# A helical minibinder against a Cyclobacteriaceae DinB superfamily protein

A phenylalanine flanked by acidic side chains was the landmark of this site on the target, a DinB superfamily protein from Cyclobacteriaceae. Beyond it lay a loop carrying a lysine, a glycine and a tyrosine, then a helix rich in glutamate. Every structure and outcome described here was computed, and none was measured.

Target sequence: MLKSLTELFERDLKRLQNELKAFQSEEKLWETTGVITNSSGNLALHLIGNLRTFICHDMGGFDYVRDREFEFNGKGVYRDEMLEEINLVIKQVTSSLEGLSDQKLDELYPDEKFGRPMTYAFFLNHLYGHFNYHLGQINYLRRALEA

Starting 72-residue binder: QEEEMHEILEELREIKKALKAGGDPEEQARRNEAAIERYESLMARAGGALNQYRIAVNMLVERVQRLIAAAQ

Predicted starting complex, target first:
Amino acid sequence: MLKSLTELFERDLKRLQNELKAFQSEEKLWETTGVITNSSGNLALHLIGNLRTFICHDMGGFDYVRDREFEFNGKGVYRDEMLEEINLVIKQVTSSLEGLSDQKLDELYPDEKFGRPMTYAFFLNHLYGHFNYHLGQINYLRRALEA
Amino acid sequence: QEEEMHEILEELREIKKALKAGGDPEEQARRNEAAIERYESLMARAGGALNQYRIAVNMLVERVQRLIAAAQ
Repeated sequence: MLKSLTELFERDLKRLQNELKAFQSEEKLWETTGVITNSSGNLALHLIGNLRTFICHDMGGFDYVRDREFEFNGKGVYRDEMLEEINLVIKQVTSSLEGLSDQKLDELYPDEKFGRPMTYAFFLNHLYGHFNYHLGQINYLRRALEA
Repeated sequence: QEEEMHEILEELREIKKALKAGGDPEEQARRNEAAIERYESLMARAGGALNQYRIAVNMLVERVQRLIAAAQ
């Protein structure tokens, strides 16, 4: 499972980079339409902050202080800076997951994020699902804005 | 204040670019010294930042700090 998740996170972090590059207008990264309240740029910042917190920092020991509020309200982040940040996330997620043992997966995660005990395996699968949930939102919002 | 934030962000991007330029080692050493002085001056005079720009500033500061550490 760890080897597969490592490969899948790397693949899908690169897919996130490709979605950000696919915007014909960098301005559109920060726009919404209809009843959609979060821009693709803010969703990308949220995915970066999420993985840097829960995998890179909490499992991998890398320094990071999360700014969750400004993941959704932040301004002034350039696309090329986000692409560079995602390269860092790929390296740190890969390093963090390679540092876990298969036995660790069956251990209880020290935080009850869902209001009850969960294993590392459960939480890692949640994080992967959460990543792709928002990746899908970014893809559809881009296609809606640039149709 | 937003213009000031954009100026800080652009200066941080220029500092990053200078630290990453590469090429002749002696020229890169001079660029590193100048970029470090520029960074220290910028950080010393940077006032309170608009909170909405905090992620952008921190992302650039983190990268510049790593490049400075690698250059020393």

In the starting model, binder helix 3 placed I55 against that phenylalanine, target F70, and ran past the loop at K75 to V77. Binder helix 1 reached target Y78, and both helices offered basic side chains to target E81 and E84. Each step made one or more swaps in the binder and was compared with the parent, the best design up to that point.

## Helix 3 and the F70 patch

Step 1 combined A49E, Q52S and R63M, and was computed to be unfavorable. In the parent, Q52 lay against target K75 with a hydrogen bond between their backbones, R63 formed salt bridges with target E81 and E84, and A49 had no lasting contact. The variant could not be placed reliably on the target, and no single swap could be blamed.

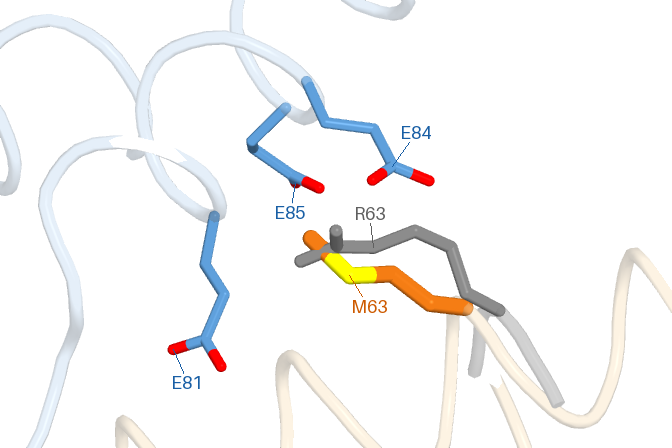
Binder swap R63M beside target E81, E84 and E85, with the old side chain in gray, the new one in orange and target residues in blue. Here and below, any dashes link polar atoms that lie close in one sampled model; the text follows the consensus of the predictions, so the two can differ.

Step 2, R54Y, brought a large predicted loss. Binder R54 had formed a salt bridge with target D67, and with tyrosine there the model found no dependable arrangement. A neutral ring cannot replace that charge pair, which suggested that the bridge helped to anchor helix 3.

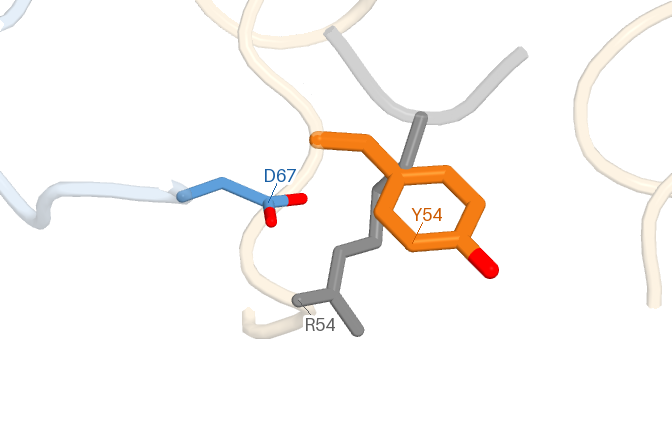
Binder swap R54Y beside target D67.

V64I, in step 3, left the prediction essentially unchanged and was not kept. Neither valine nor the slightly larger isoleucine made a persistent contact with the target.

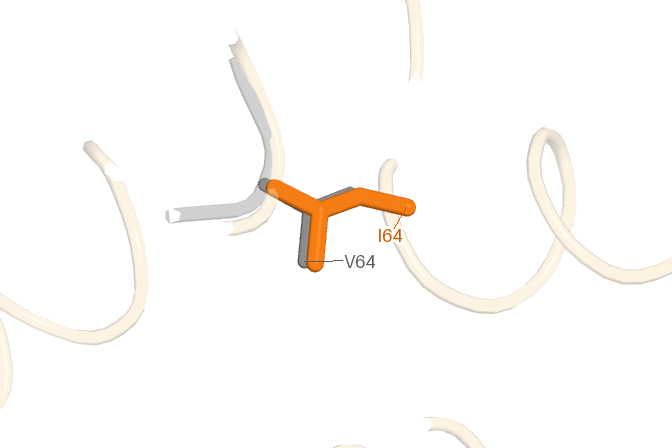
Binder swap V64I, with no target residue near enough to draw.

Step 4 made N51D, which was computed to be neutral and was set aside. Aspartate rested against target F70 as the similarly shaped asparagine had. Elsewhere, binder K16 settled against target E84, while binder R63 lost its salt bridge to target E81.

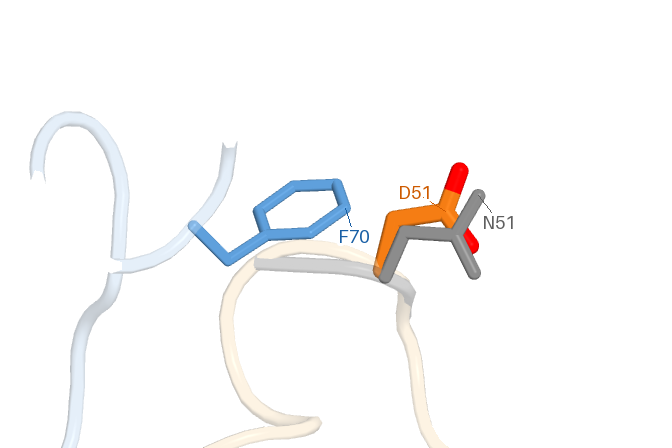
Binder swap N51D next to target F70.

## The charged rim and the center of helix 3

Pairing E10Q with K16Q in step 5 gave a predicted loss. Binder E10 had touched and hydrogen-bonded to target Y78, and K16 had bridged to target E81 and E84. The variant's placement was uncertain. Glutamine keeps polarity but drops the charge, so weaker attraction to the acidic helix was plausible, though the swaps were not separated.

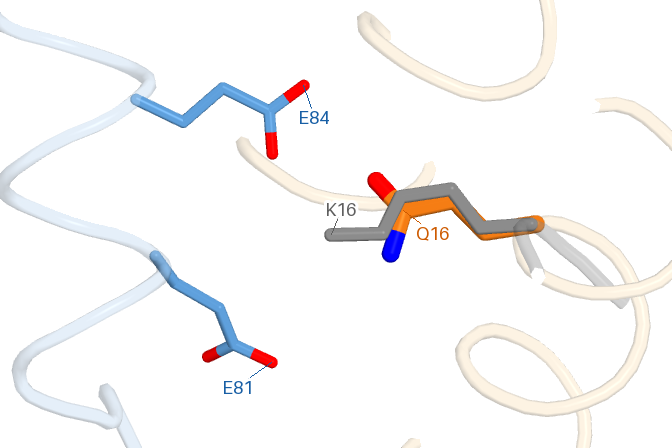
Binder swap K16Q facing target E81 and E84.

In step 6, E62W was computed to be strongly unfavorable. Binder E62 had paired with target R52, despite sitting near the like charge of target E85. No trustworthy pose emerged with tryptophan, perhaps because the salt bridge was gone, the ring was too bulky, or both.

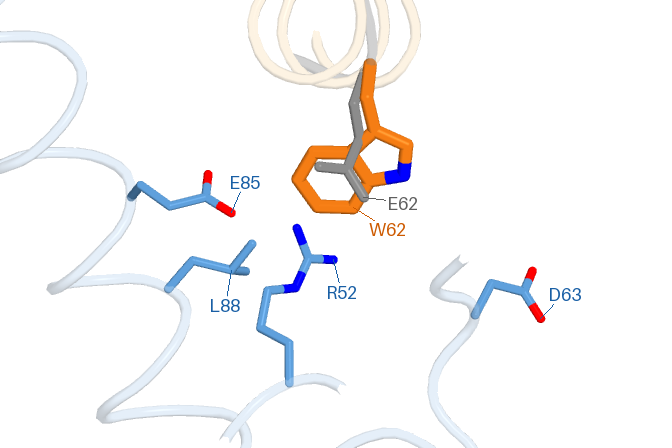
Binder swap E62W, laid onto the parent's pose, with target R52, D63, E85 and L88.

Step 7 introduced K20N and I55L, for a predicted loss. Binder N20 gave up the lysine's salt bridge to target E84. L55 still met target L45 and F70 but no longer D67 or E71, and binder M59 lost contact with target E81. Leucine branches farther from the backbone than isoleucine and may have fitted less closely, but the missing charge could equally have mattered.

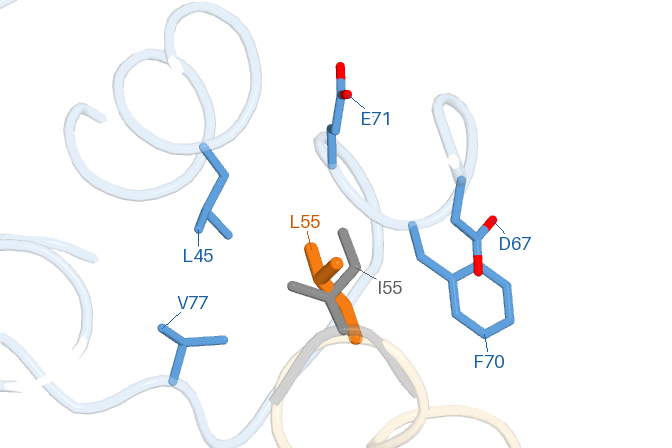
Binder swap I55L among target L45, D67, F70, E71 and V77.

E10G and R66A, in step 8, produced no clear predicted change, and the parent stayed. The trimmed positions lost their contacts with target Y78 and L88, respectively, and binder E2 and L9 let go of the target loop. Binder R13 exchanged a salt bridge with target D80 for a hydrogen bond to the G76 backbone. Removing the repulsion between binder R66 and target R52 may have offset the lost contacts.

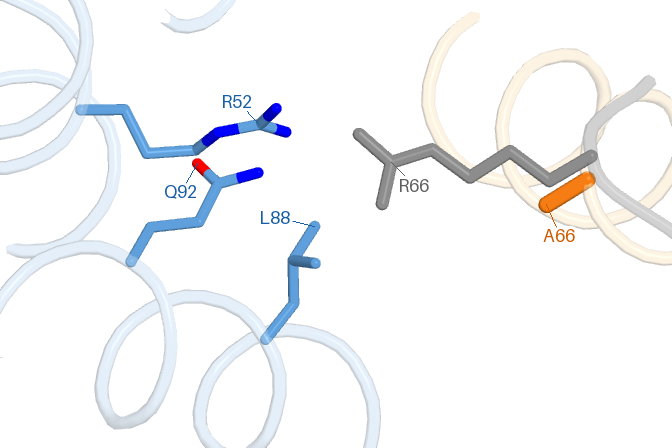
Binder swap R66A near target R52, L88 and Q92.

Step 9 grouped Q52S, I55W and R63M, and the set was computed to be unfavorable. The original residues had engaged target K75, the F70 patch and the acidic helix, whereas the variant had no well-defined position. Tryptophan may have crowded the patch, but the other two swaps had already appeared in a predicted loss without it.

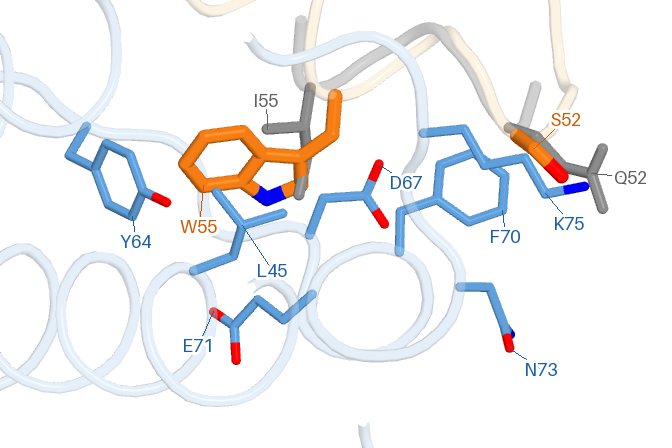
Binder swaps I55W and Q52S, with target residues including L45, F70 and K75.

## Facing the acidic helix

Step 10 tried R63H, with a neutral predicted result, and it was not retained. Histidine stayed against target E81 and E84 and made a hydrogen bond to E85 in place of arginine's salt bridges. Binder E2, L9 and R13 changed contacts as in step 8. Position 63 apparently could do without a full positive charge.

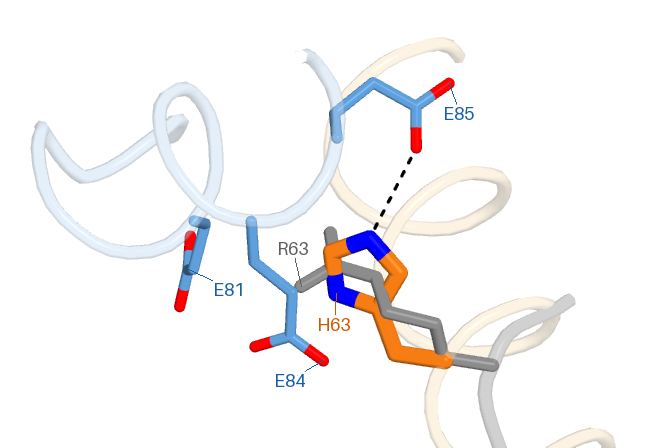
Binder swap R63H beside target E81, E84 and E85.

Step 11 combined N51D, R63Q and Q65R, giving a predicted gain and a new parent. Binder Q63 kept the hydrogen bond to the target E81 backbone, still touched E84 and added a hydrogen bond to E85. Binder D51 remained on target F70, and position 65 had no stable contact before or after.

Around them, binder R66 gained a salt bridge to target E85, and binder R13 switched from target D80 to the G76 backbone. The hydrogen bond from binder E10 to target Y78 disappeared, as did the bridge from binder K16 to target E81. Fuller engagement of E85 was a possible explanation, although no swap could be credited alone.

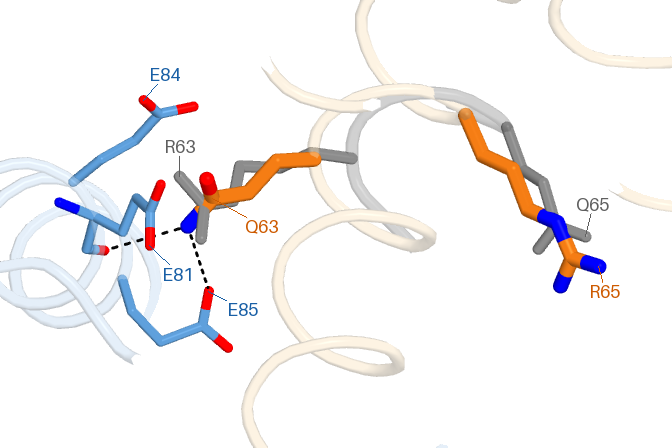
Binder swaps R63Q and Q65R, with target E81, E84 and E85.

With R54P, A56M and M59Q, step 12 was computed to be highly unfavorable. In the parent, R54 had engaged target D67 and F70, A56 had nestled against target G76 and V77, and M59 had lain along target E81 and E85. The variant yielded no credible pose. Proline removes the charge and can distort a helix, methionine needs more room than alanine, and glutamine makes a nonpolar contact polar, so any of them could have contributed.

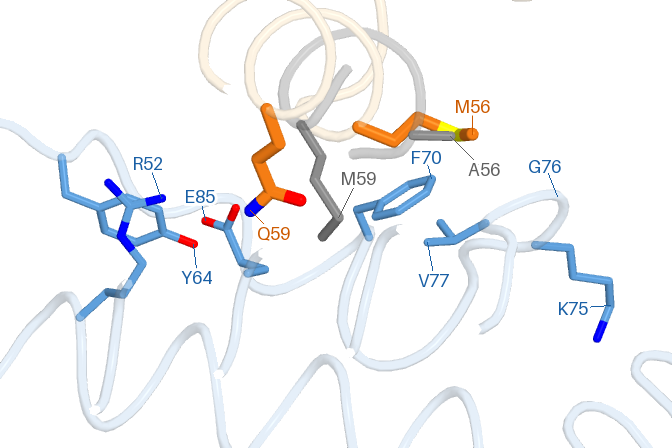
Binder swaps M59Q and A56M, with target residues including G76, V77 and E85.

E2Q and R66T made up step 13, a predicted loss. The salt bridges from binder E2 to target K75 and from binder R66 to target E85 vanished with nothing in their place, and binder Q63 lost its hydrogen bond to E85. Removing R66 had been tolerated in step 8, before it paired with E85, so its value may have depended on its neighbors.

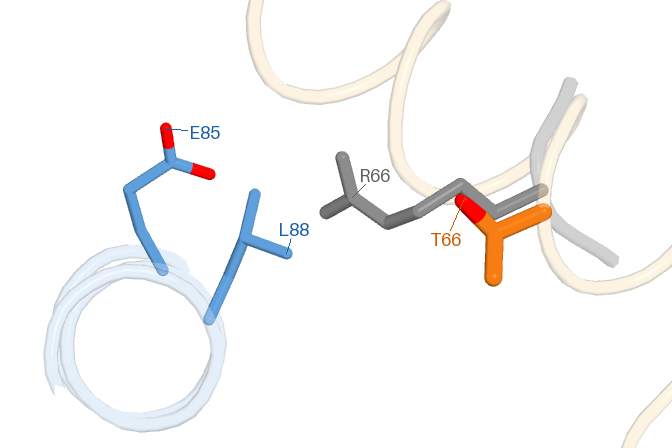
Binder swap R66T near target E85 and L88.

## Helix 1, the G76 loop and neighboring glutamates

Step 14 joined E14R to V64I and was computed to be favorable, so both were carried forward. Neither position held a steady target contact, before or after. Binder E10 regained its hydrogen bond to target Y78, while binder R66 came near the like charge of target R52. These contacts did not readily explain the gain. V64I alone had been neutral in an earlier parent, leaving E14R or the combination as possible causes.

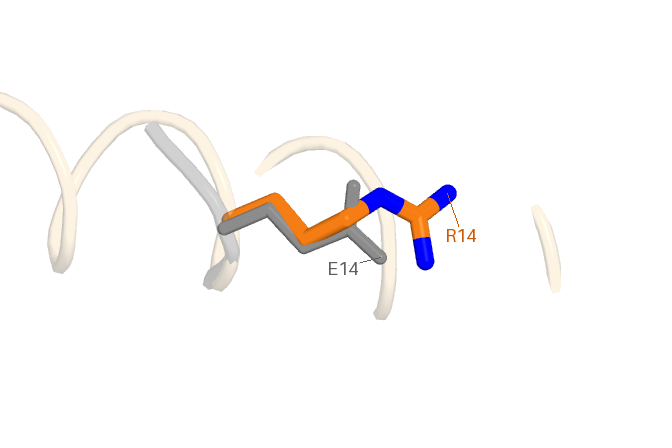
Binder swap E14R, with no target residue near enough to draw.

Step 15 applied R13Q, Y53F and Q63M, at a large predicted loss. Binder R13 had linked the target's G76 backbone, Y78 ring and E81 carboxylate. Binder Y53 had covered target K75 and G76, and Q63 had hydrogen-bonded to the acidic helix. The variant could not be positioned with confidence. Each swap removed a charge or polar group, but their shares of the loss were unknown.

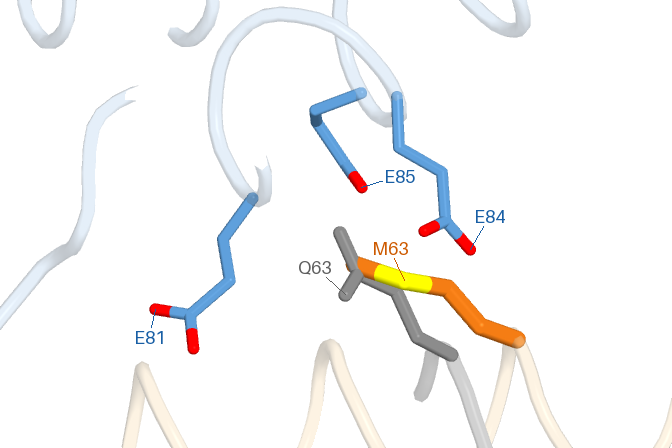
Binder swap Q63M, laid onto the parent's pose, with target E81, E84 and E85.

In step 16, E10H with Q63Y was computed to be unfavorable. Binder H10 lost the bond to target Y78, and Y63 leaned on target E84 without glutamine's hydrogen bonds. Binder M59 picked up target M82, but binder R66 parted from target E85 and binder L9 from target G76. Tyrosine may have been too large for this polar network, though its effect was not isolated.

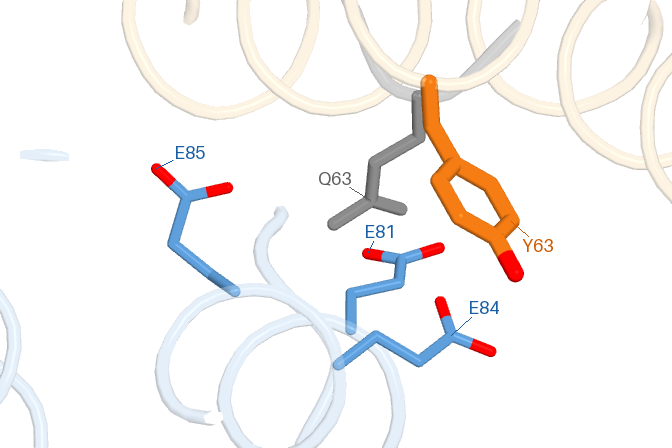
Binder swap Q63Y beside target E81, E84 and E85.

R13L and K16L followed in step 17, and the predicted loss was large. Leucine could supply neither R13's polar links to target G76 and E81 nor K16's salt bridge to target E84, and no reliable pose remained. As in steps 5 and 15, the result was consistent with a need for positive charge on this face of helix 1.

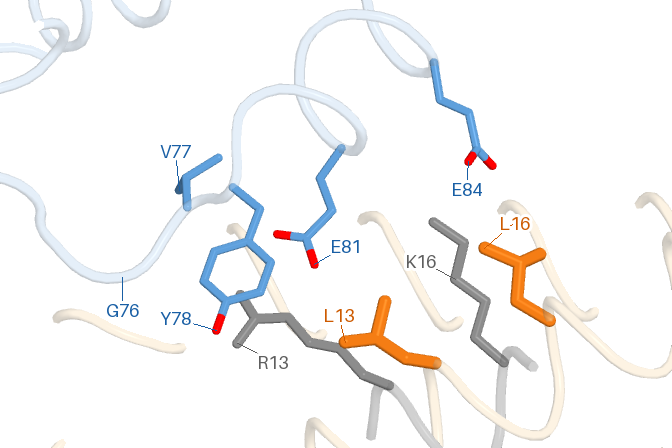
Binder swaps R13L and K16L, laid onto the parent's pose, with target G76, V77, Y78, E81 and E84.

Step 18, L9M, was computed to be strongly favorable and was kept. Leucine had rested against target G76, whereas methionine only grazed it. Binder Q52 gained contact with target F70, while binder E10 lost its bond to target Y78 and binder Q63 its contact with target E84. The contacts did not account for so large a gain. The flexible methionine may have let the binder's helices settle differently.

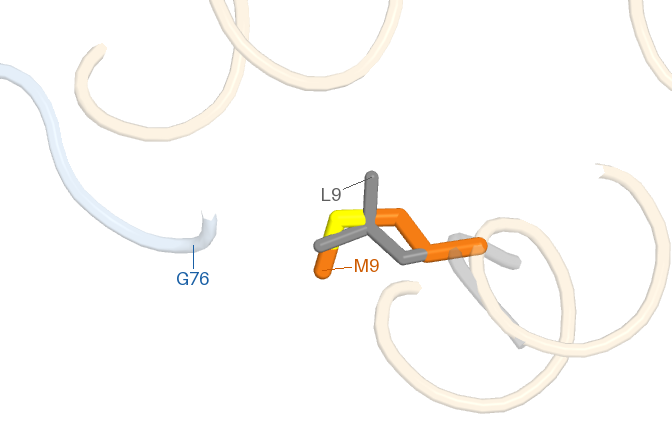
Binder swap L9M near target G76.

## The whole interface

The best design came from step 18 and carried L9M, E14R, N51D, R63Q, V64I and Q65R. It showed a large predicted gain over the start, and its interface was modelled with confidence.

Final binder: QEEEMHEIMEELRRIKKALKAGGDPEEQARRNEAAIERYESLMARAGGALDQYRIAVNMLVEQIRRLIAAAQ

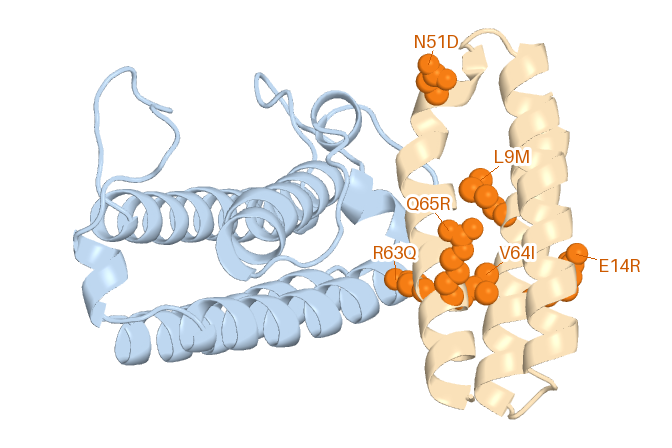
The final complex, with the target in pale blue, the binder in pale orange and side chains that differ from the start as orange spheres.

The predictions favored a binder with a close-fitting center and matched charges around it. On helix 3, I55 fitted against target L45 and F70, small A56 lay against target G76 and V77, and M59 spanned the loop and the acidic helix, while Q52 and Y53 held target K75. These positions were changed only in groups, so their individual preferences remained tentative. Single swaps gave firmer support to binder R54 opposite target D67, binder E62 opposite target R52, and methionine at binder position 9.

Toward the target's glutamates, the predictions favored basic side chains at binder positions 13, 16 and 20, and at 63 a polar residue able to hydrogen-bond to target E81 or E85. They disfavored aromatic replacements at 54 and 62, along with combinations that neutralized the basic face of helix 1, put bulk or proline into the center of helix 3, or placed methionine or tyrosine at 63.